The starting design is a 90-residue, three-helix minibinder against a Rieske (2Fe-2S) protein from Psychroserpens.

Target: MRFVIPKIQHLKKTLLMLPIFFLTNCGSDDNINNCNFLFNVGVNATLNLNLPEYSQLLFTSNSVYVPNQGNAGIYVTNVGNDNYRAWDAADPNHAPSSCSLLQIDGANVTCGCADQNEYSLFTGQSLGDQLQCGLKEYRVTLSGANLVISN

Starting design: SLSKKEIKKYIKKVKKIVAKLKKQALDLFAEPEMADYKEEEKRILDLFDAFEKILNLPVDSDEDFQKLQAAIAQFIKDLDAELSELEAKQ

The two are predicted to dock like this:
């Protein structure tokens, strides 16, 4: 107790040293959701559908998670009729954080944050309440047995 | 707008401060009195792990830099909330 409270206070003081000088503006729209929370990072992944870790993608409504791409990884989903869609695994409706990795449940994903935002991996659109932003989508092309995800 | 060199220097400064914060958090949870706060420890360390990954994303435009500013603000908000909750439990 004696050493814990001072250490917490020291952490809080160090936290104030983080430089965020460029967030101030003329009092307009800092909190307006313009669907621009996620980073536009380069994505380039190739999934060989003959490999066991990707063979689930041969079946409609199945998905795989591809780590280390995009903001928080990528979900790739077979949406039927030889079509595939690829989505960033970060919730697009707030800044990326530790809880914002979308967690898969069947053909849907749910944000791990308190908002519990839910989306369809078929359409990228929110389920239940209409949210401002749909999932961030990446290009998918099929070349032989290889799915190429890119932007 | 900032140059690529200025953005790199800024990100290096942010990374140094975050590394200092993480060391202070580890020192805090090393105290014997913190042995019962394993869930709080996990949540705080998860905040650092997620934010460290964000700091490694490329920042190539003014838009990317604005997104980085929002992510820093979110990290500050989230860590301060966890620390305040932990302080209230003492």

Binder helices 1 and 3 flank the target's N-terminal helix, meeting hydrophobic residues such as target V4, I8, L11, L15 and L18. Binder helix 2, the following loop and the start of helix 3 reach target loops around N36 to V41 and P96. All structures and binding changes here are computed, and none has been measured in the lab.

Each trial mutates the working design, meaning the best so far, and is compared with it. Mutations always name binder residues.

## Trial 1: Q24E

Binder Q24, in helix 1, hydrogen-bonds to target H10 and T14 and lies against both and L11. Q24E is predicted to be affinity-neutral and is not kept. Glutamate preserves these contacts, probably because it resembles glutamine in shape and still accepts hydrogen bonds. Elsewhere, binder L28 loses touch with target K7, and binder E33 with target M1.

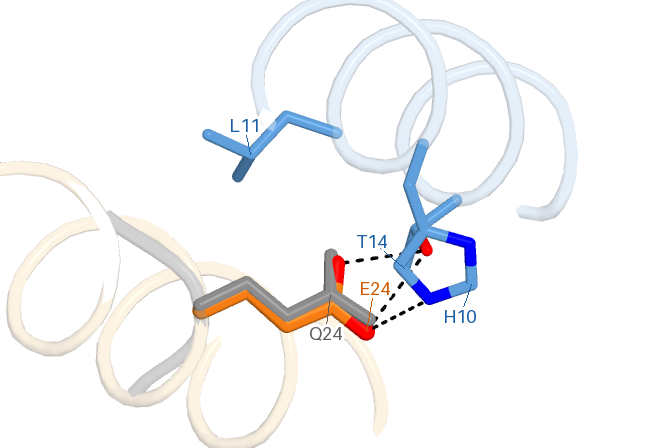
Q24E beside target H10, L11 and T14, with the old side chain gray, the new one orange and target residues blue. These views use one predicted model apiece and draw its polar contacts as dashes; a bond that most other predictions lack is treated as absent in the text.

## Trial 2: Y10F/Q90M

Binder Y10, in helix 1, rests on target P19 and hydrogen-bonds to its backbone, while the terminal Q90 touches target V4 and I5. With Y10F/Q90M, predicted binding is essentially unaffected, so the working design stays. F10 keeps the ring contact without the hydrogen bond, and M90 touches only V4. The tyrosine hydroxyl appears dispensable.

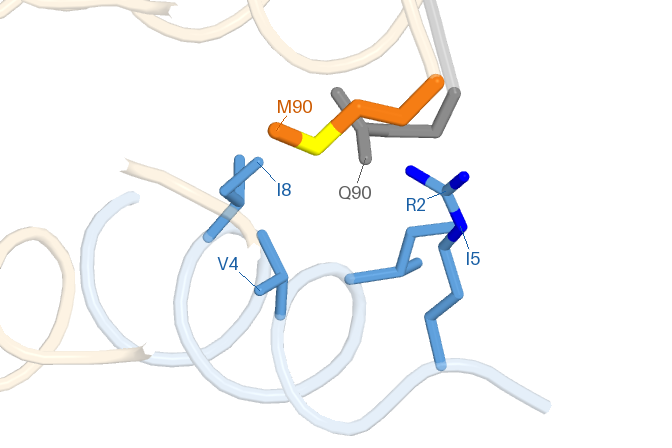
Q90M with target R2, V4, I5 and I8.

## Trial 3: A73N

Binder A73, in helix 3, has no consistent contact with the target. In terms of modelled binding, A73N is neither a gain nor a loss, and it is set aside. Asparagine finds no lasting partner either, which likely explains the indifference.

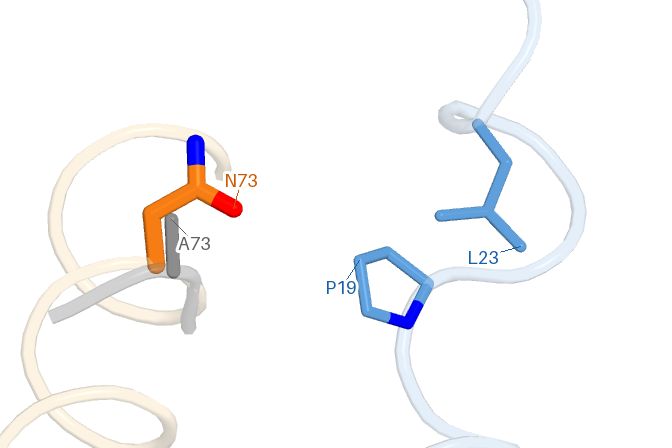
A73N with target P19 and L23.

## Trial 4: A25E/L28R

In helix 1, binder A25 only grazes target L11, whereas L28 nestles among target V4, K7, I8 and L11. The predicted effect of A25E/L28R is strongly unfavorable, and the pair is dropped. The variant has no reliable placement on the target. Two charges beside a largely hydrophobic surface are a plausible cause, though this trial cannot separate them.

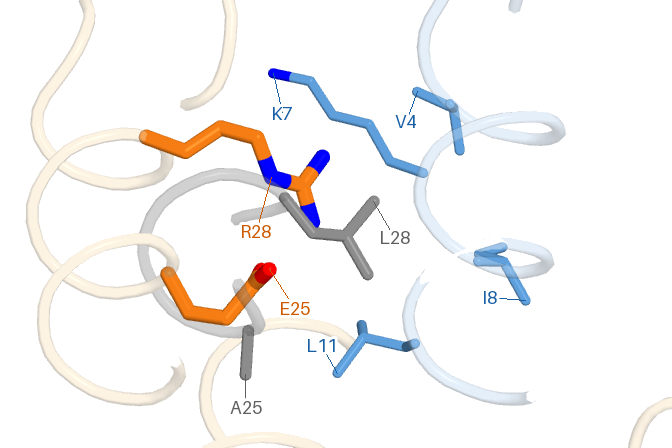
L28R and A25E laid onto the earlier design's pose, with target V4, K7, I8 and L11.

## Trial 5: L28K

Binder L28 now changes alone, at its site among target V4, K7, I8 and L11. Computationally, the binder carrying L28K binds far worse than the working design, which stands. Again no dependable pose emerges, so replacing this one leucine is enough to disrupt the model. Its branched, nonpolar shape probably fits the site, and a positive charge near target K7 may compound the loss.

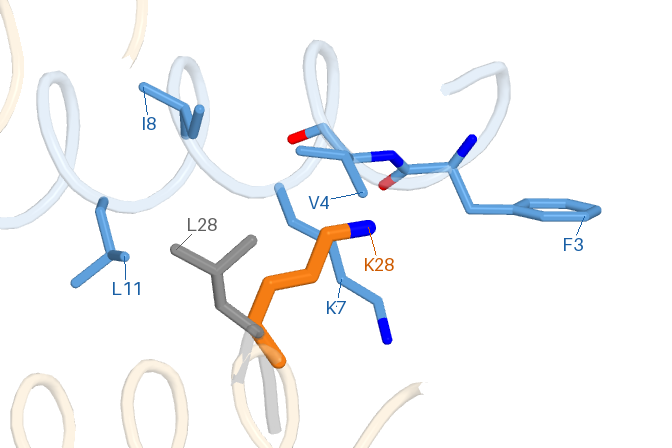
L28K overlaid on the earlier design's pose, with target F3, V4, K7, I8 and L11.

## Trial 6: L83M

Binder L83, in helix 3, sits against target L11 and K12. L83M is computed to be affinity-neutral and is not adopted. Methionine covers the same residues, apparently an adequate hydrophobic substitute. Nearby, target L11 trades contact with binder L28 for L79, and binder D80 gains a salt bridge to target K12.

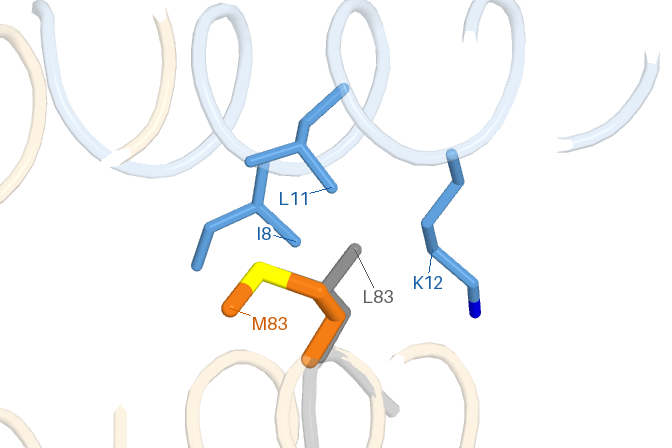
L83M with target I8, L11 and K12.

## Trial 7: Q24E/E31S

Binder Q24 contacts target H10, L11 and T14. E31, in the loop after helix 1, touches target V4 and forms a salt bridge with target K7. Predicted binding holds steady with Q24E/E31S, and neither mutation is kept. E24 retains the glutamine's contacts, while S31 makes only a hydrogen bond to K7. The salt bridge seems replaceable, perhaps because water competes for such pairs at an interface edge.

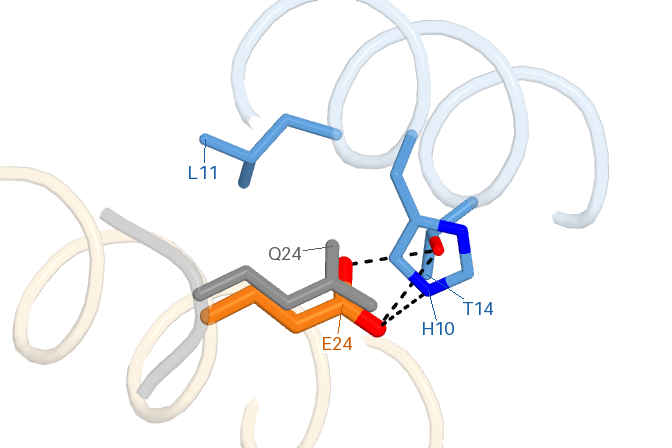
Q24E with target H10, L11 and T14.

## Trial 8: Y10F/E31Y

This pair alters binder Y10, hydrogen-bonded to the backbone of target P19, and E31, which meets target V4 and K7. For modelled binding, Y10F/E31Y is level with the working design, which remains. F10 still rests on P19, and Y31 leans on K7, which binder L28 no longer touches. Giving up both polar interactions at little cost suggests that neither anchors the complex.

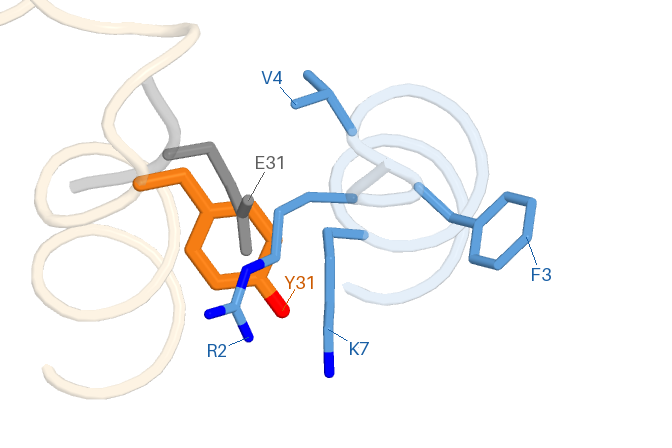
E31Y with target R2, F3, V4 and K7.

## Trial 9: I54T/F75A

Binder I54, in helix 2, contacts target F39 and P96, and F75, in helix 3, contacts target L18. I54T/F75A is predicted to be highly unfavorable and is discarded. No convincing complex forms in the model. Both mutations remove hydrophobic bulk, which could weaken the interface or the binder's own core, but their separate shares are unknown.

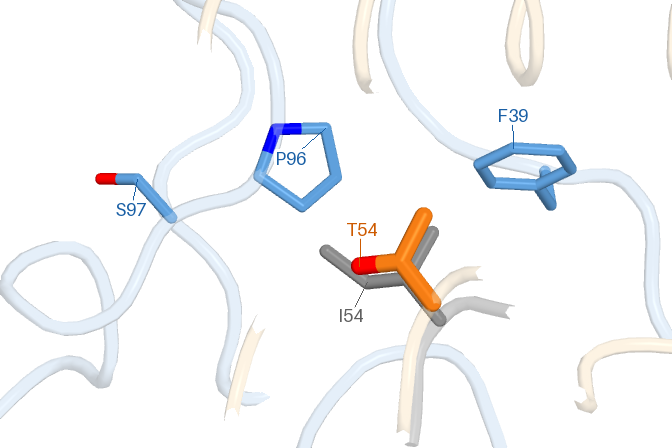
I54T laid onto the earlier design's pose, with target F39, P96 and S97.

## Trial 10: Q24E/I54V

Binder Q24 faces target H10, L11 and T14, and I54 bridges target F39 and P96. Computationally, the Q24E/I54V variant binds comparably to the working design and does not replace it. E24 behaves as before, and V54 keeps F39 but falls short of P96. A slightly smaller side chain thus seems tolerable here. Threonine's polarity, the loss of binder F75, or both may account for trial 9.

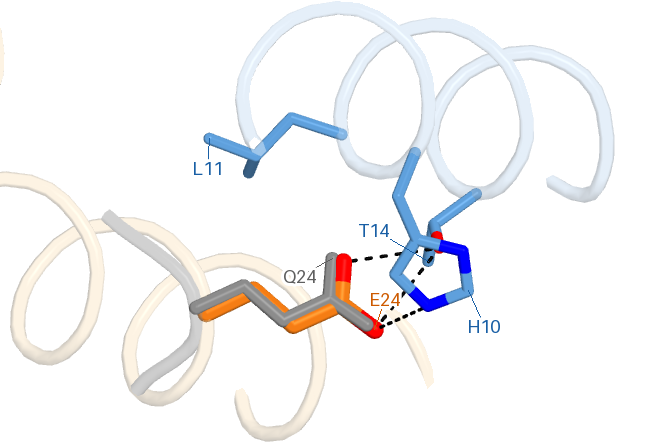
Q24E near target H10, L11 and T14.

## Trial 11: A50F

Binder A50, in helix 2, touches only target S98. A50F is predicted to be affinity-enhancing and enters the working design. The ring spreads across target A72, P96, S97 and S98, probably filling space that a methyl group leaves empty. Binder A71 also gains contact with target F39, and binder D78 hydrogen-bonds to target S97. Binder I54 and K67 lose contact with target P96 and F37, respectively.

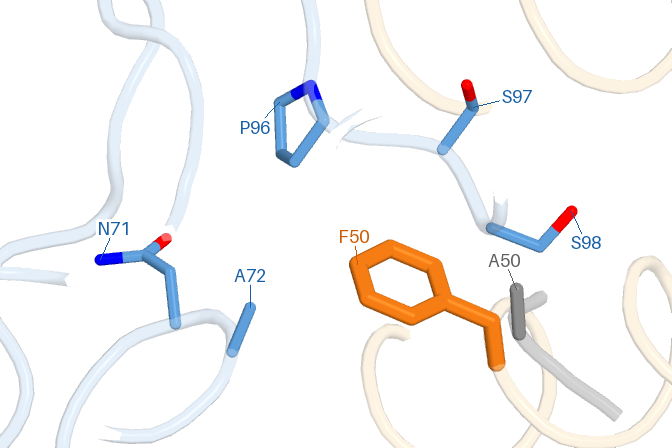
A50F with target N71, A72, P96, S97 and S98.

## Trial 12: S84T

Binder S84, in helix 3, hydrogen-bonds to target K12. With S84T, predicted binding barely moves, so serine stays. Threonine makes the same bond, presumably because it too carries a hydroxyl. The bond between binder D78 and target S97 disappears without evident cost.

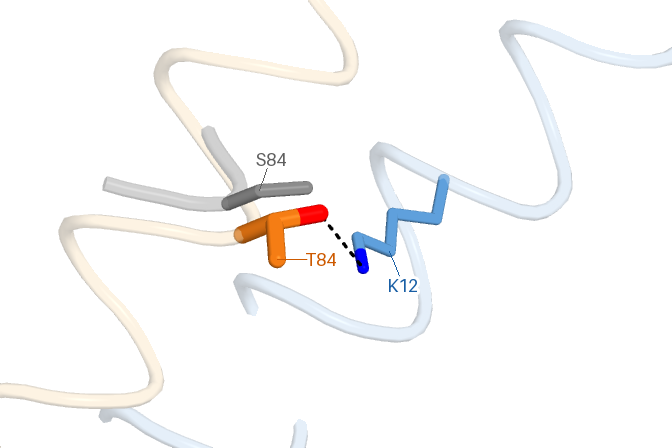
S84T with target K12.

## Trial 13: L21A/D64E

Binder L21, in helix 1, lies against target L11, T14 and L15, while D64, in helix 3, just brushes target F39. In terms of modelled binding, L21A/D64E is an improvement, and both mutations join A50F in the working design. A21 only skims L11 and T14, and E64 is marginally in touch with target F39 and N40. Binder L28 also loses target L11, and binder I76 loses target L15. These contacts do not explain the gain, and neither mutation can be credited alone.

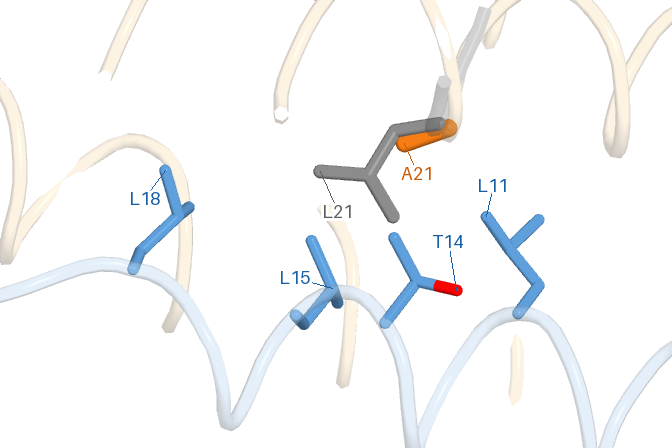
L21A with target L11, T14, L15 and L18.

## Trial 14: L28M/L86E

Binder L28 now contacts target V4, K7 and I8, and L86, in helix 3, also meets I8. The computed effect of L28M/L86E is severely unfavorable, and both leucines stay. The variant cannot be placed with confidence. Glutamate beside the nonpolar I8 may be costly, or methionine may fail to reproduce leucine's fit at position 28. The paired change leaves this open.

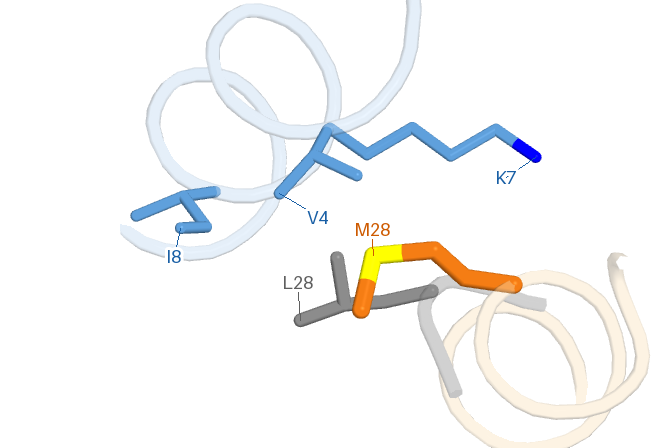
L28M overlaid on the earlier design's pose, with target V4, K7 and I8.

## Trial 15: Q24E

Binder Q24 still contacts target H10, L11 and T14, now with alanine one turn away at binder position 21. Computationally, the binder carrying Q24E binds about as well as the working design, which keeps glutamine. E24 preserves the hydrogen bonds to H10 and T14 but loses L11. Either an amide or a carboxylate appears to serve.

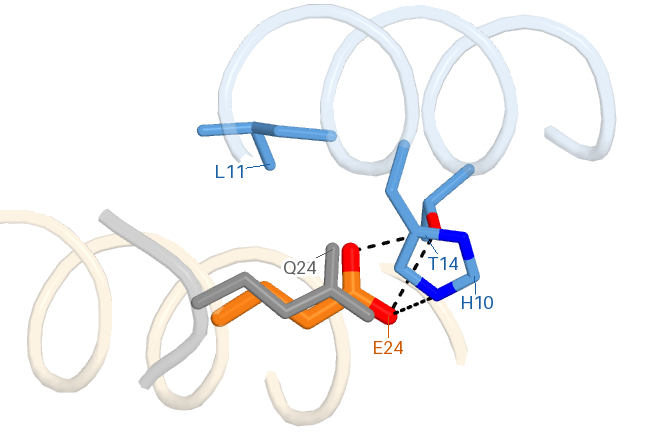
Q24E alongside target H10, L11 and T14.

## Trial 16: D46Y/K67F

Binder D46, in helix 2, scarcely reaches target S98. K67, in helix 3, runs along target N36, L38 and F39, hydrogen-bonding to N36 and the L38 backbone. D46Y/K67F is predicted to reduce affinity sharply and is not kept. Y46 and binder L47 now contact S98, and F67 meets target F37, F39, A95 and P96. However, both lysine hydrogen bonds vanish, as does the one from binder E63 to N36. Losing this polar network may outweigh the new packing, although D46Y could also contribute.

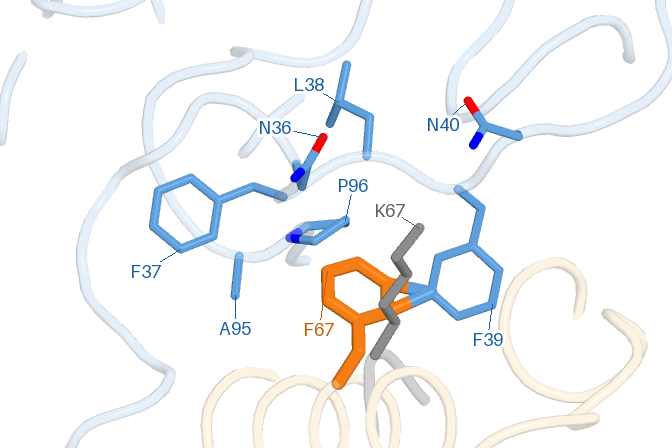
K67F with target N36 to N40, A95 and P96.

## Trial 17: K53R/L57F

Binder K53, in helix 2, makes only slight contact with target N68, and L57, in the following loop, rests on target F39 and V41. Predicted binding improves with K53R/L57F, and both are carried forward. R53 hydrogen-bonds to the backbone of target G70 and N71, while F57 keeps the leucine's partners and adds N71. Arginine's multiple donors suit exposed backbone carbonyls, and the ring offers more surface, so either or both may help.

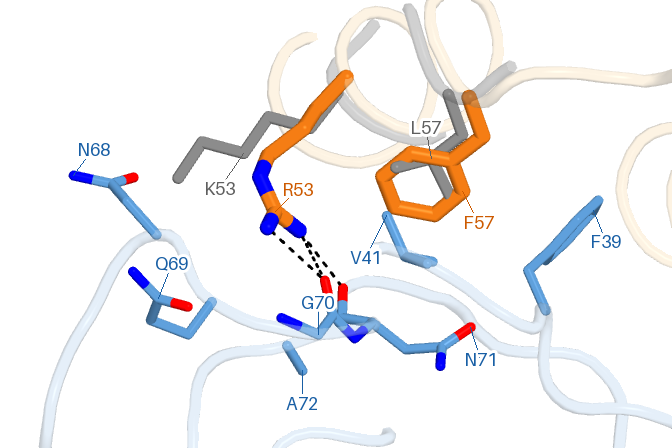
L57F and K53R with target F39, V41 and N68 to A72.

## Trial 18: L47F/Q90M

Binder L47, in helix 2, grazes target S98, and Q90 touches target M1, V4 and I5. In terms of modelled binding, L47F/Q90M is neither a step forward nor a step back, and it is left out. F47 reaches target S98 and C99, M90 lets go of I5, and binder E33 gains target V4. These contacts may be too peripheral to matter.

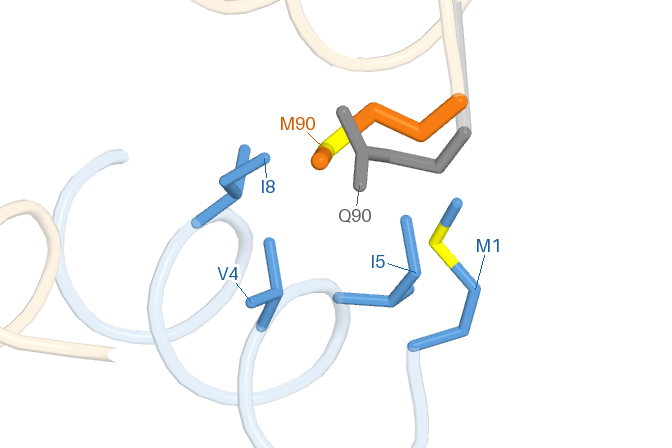
Q90M with target M1, V4, I5 and I8.

## The resulting design

The best design carries L21A/A50F/K53R/L57F/D64E. It is predicted to bind far better than the start, with a confidently modelled interface.

Final design: SLSKKEIKKYIKKVKKIVAKAKKQALDLFAEPEMADYKEEEKRILDLFDFFERILNFPVDSDEEFQKLQAAIAQFIKDLDAELSELEAKQ

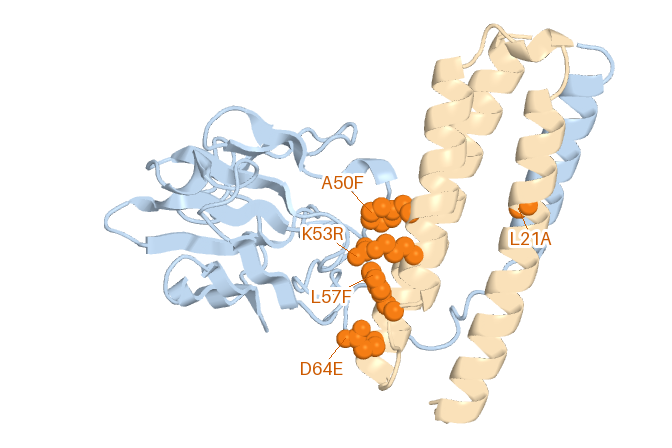
The whole final complex, with the target pale blue, the binder pale orange and side chains that differ from the start as orange spheres.

## What this target wants

Along the target's N-terminal helix, the predictions favor a hydrophobic face. Binder L28, against target V4, K7 and I8, is the clearest requirement. Binder L86 on target I8 and F75 on target L18 are also worth keeping, though each was changed only in a pair. Binder position 83 accepts leucine or methionine. More bulk is not always better, since A21 together with E64 is favored.

At the target's loops, the predictions favor an aromatic ring at binder position 50, over target A72 and P96 to S98. They also favor binder R53 with F57, which together reach the target's G70 and N71 backbone, F39 and V41. Binder position 54 takes isoleucine or valine, and position 67 seems best left as a lysine that can hydrogen-bond to target N36 and L38.

Binder positions 10, 24, 31, 47, 73, 84 and 90 tolerate the substitutions tried, with no predicted gain. The changes to avoid are a positive charge at binder position 28 and, less certainly, a charge at 86, the joint loss of hydrophobic bulk at 54 and 75, and aromatic rings at 46 and 67 together.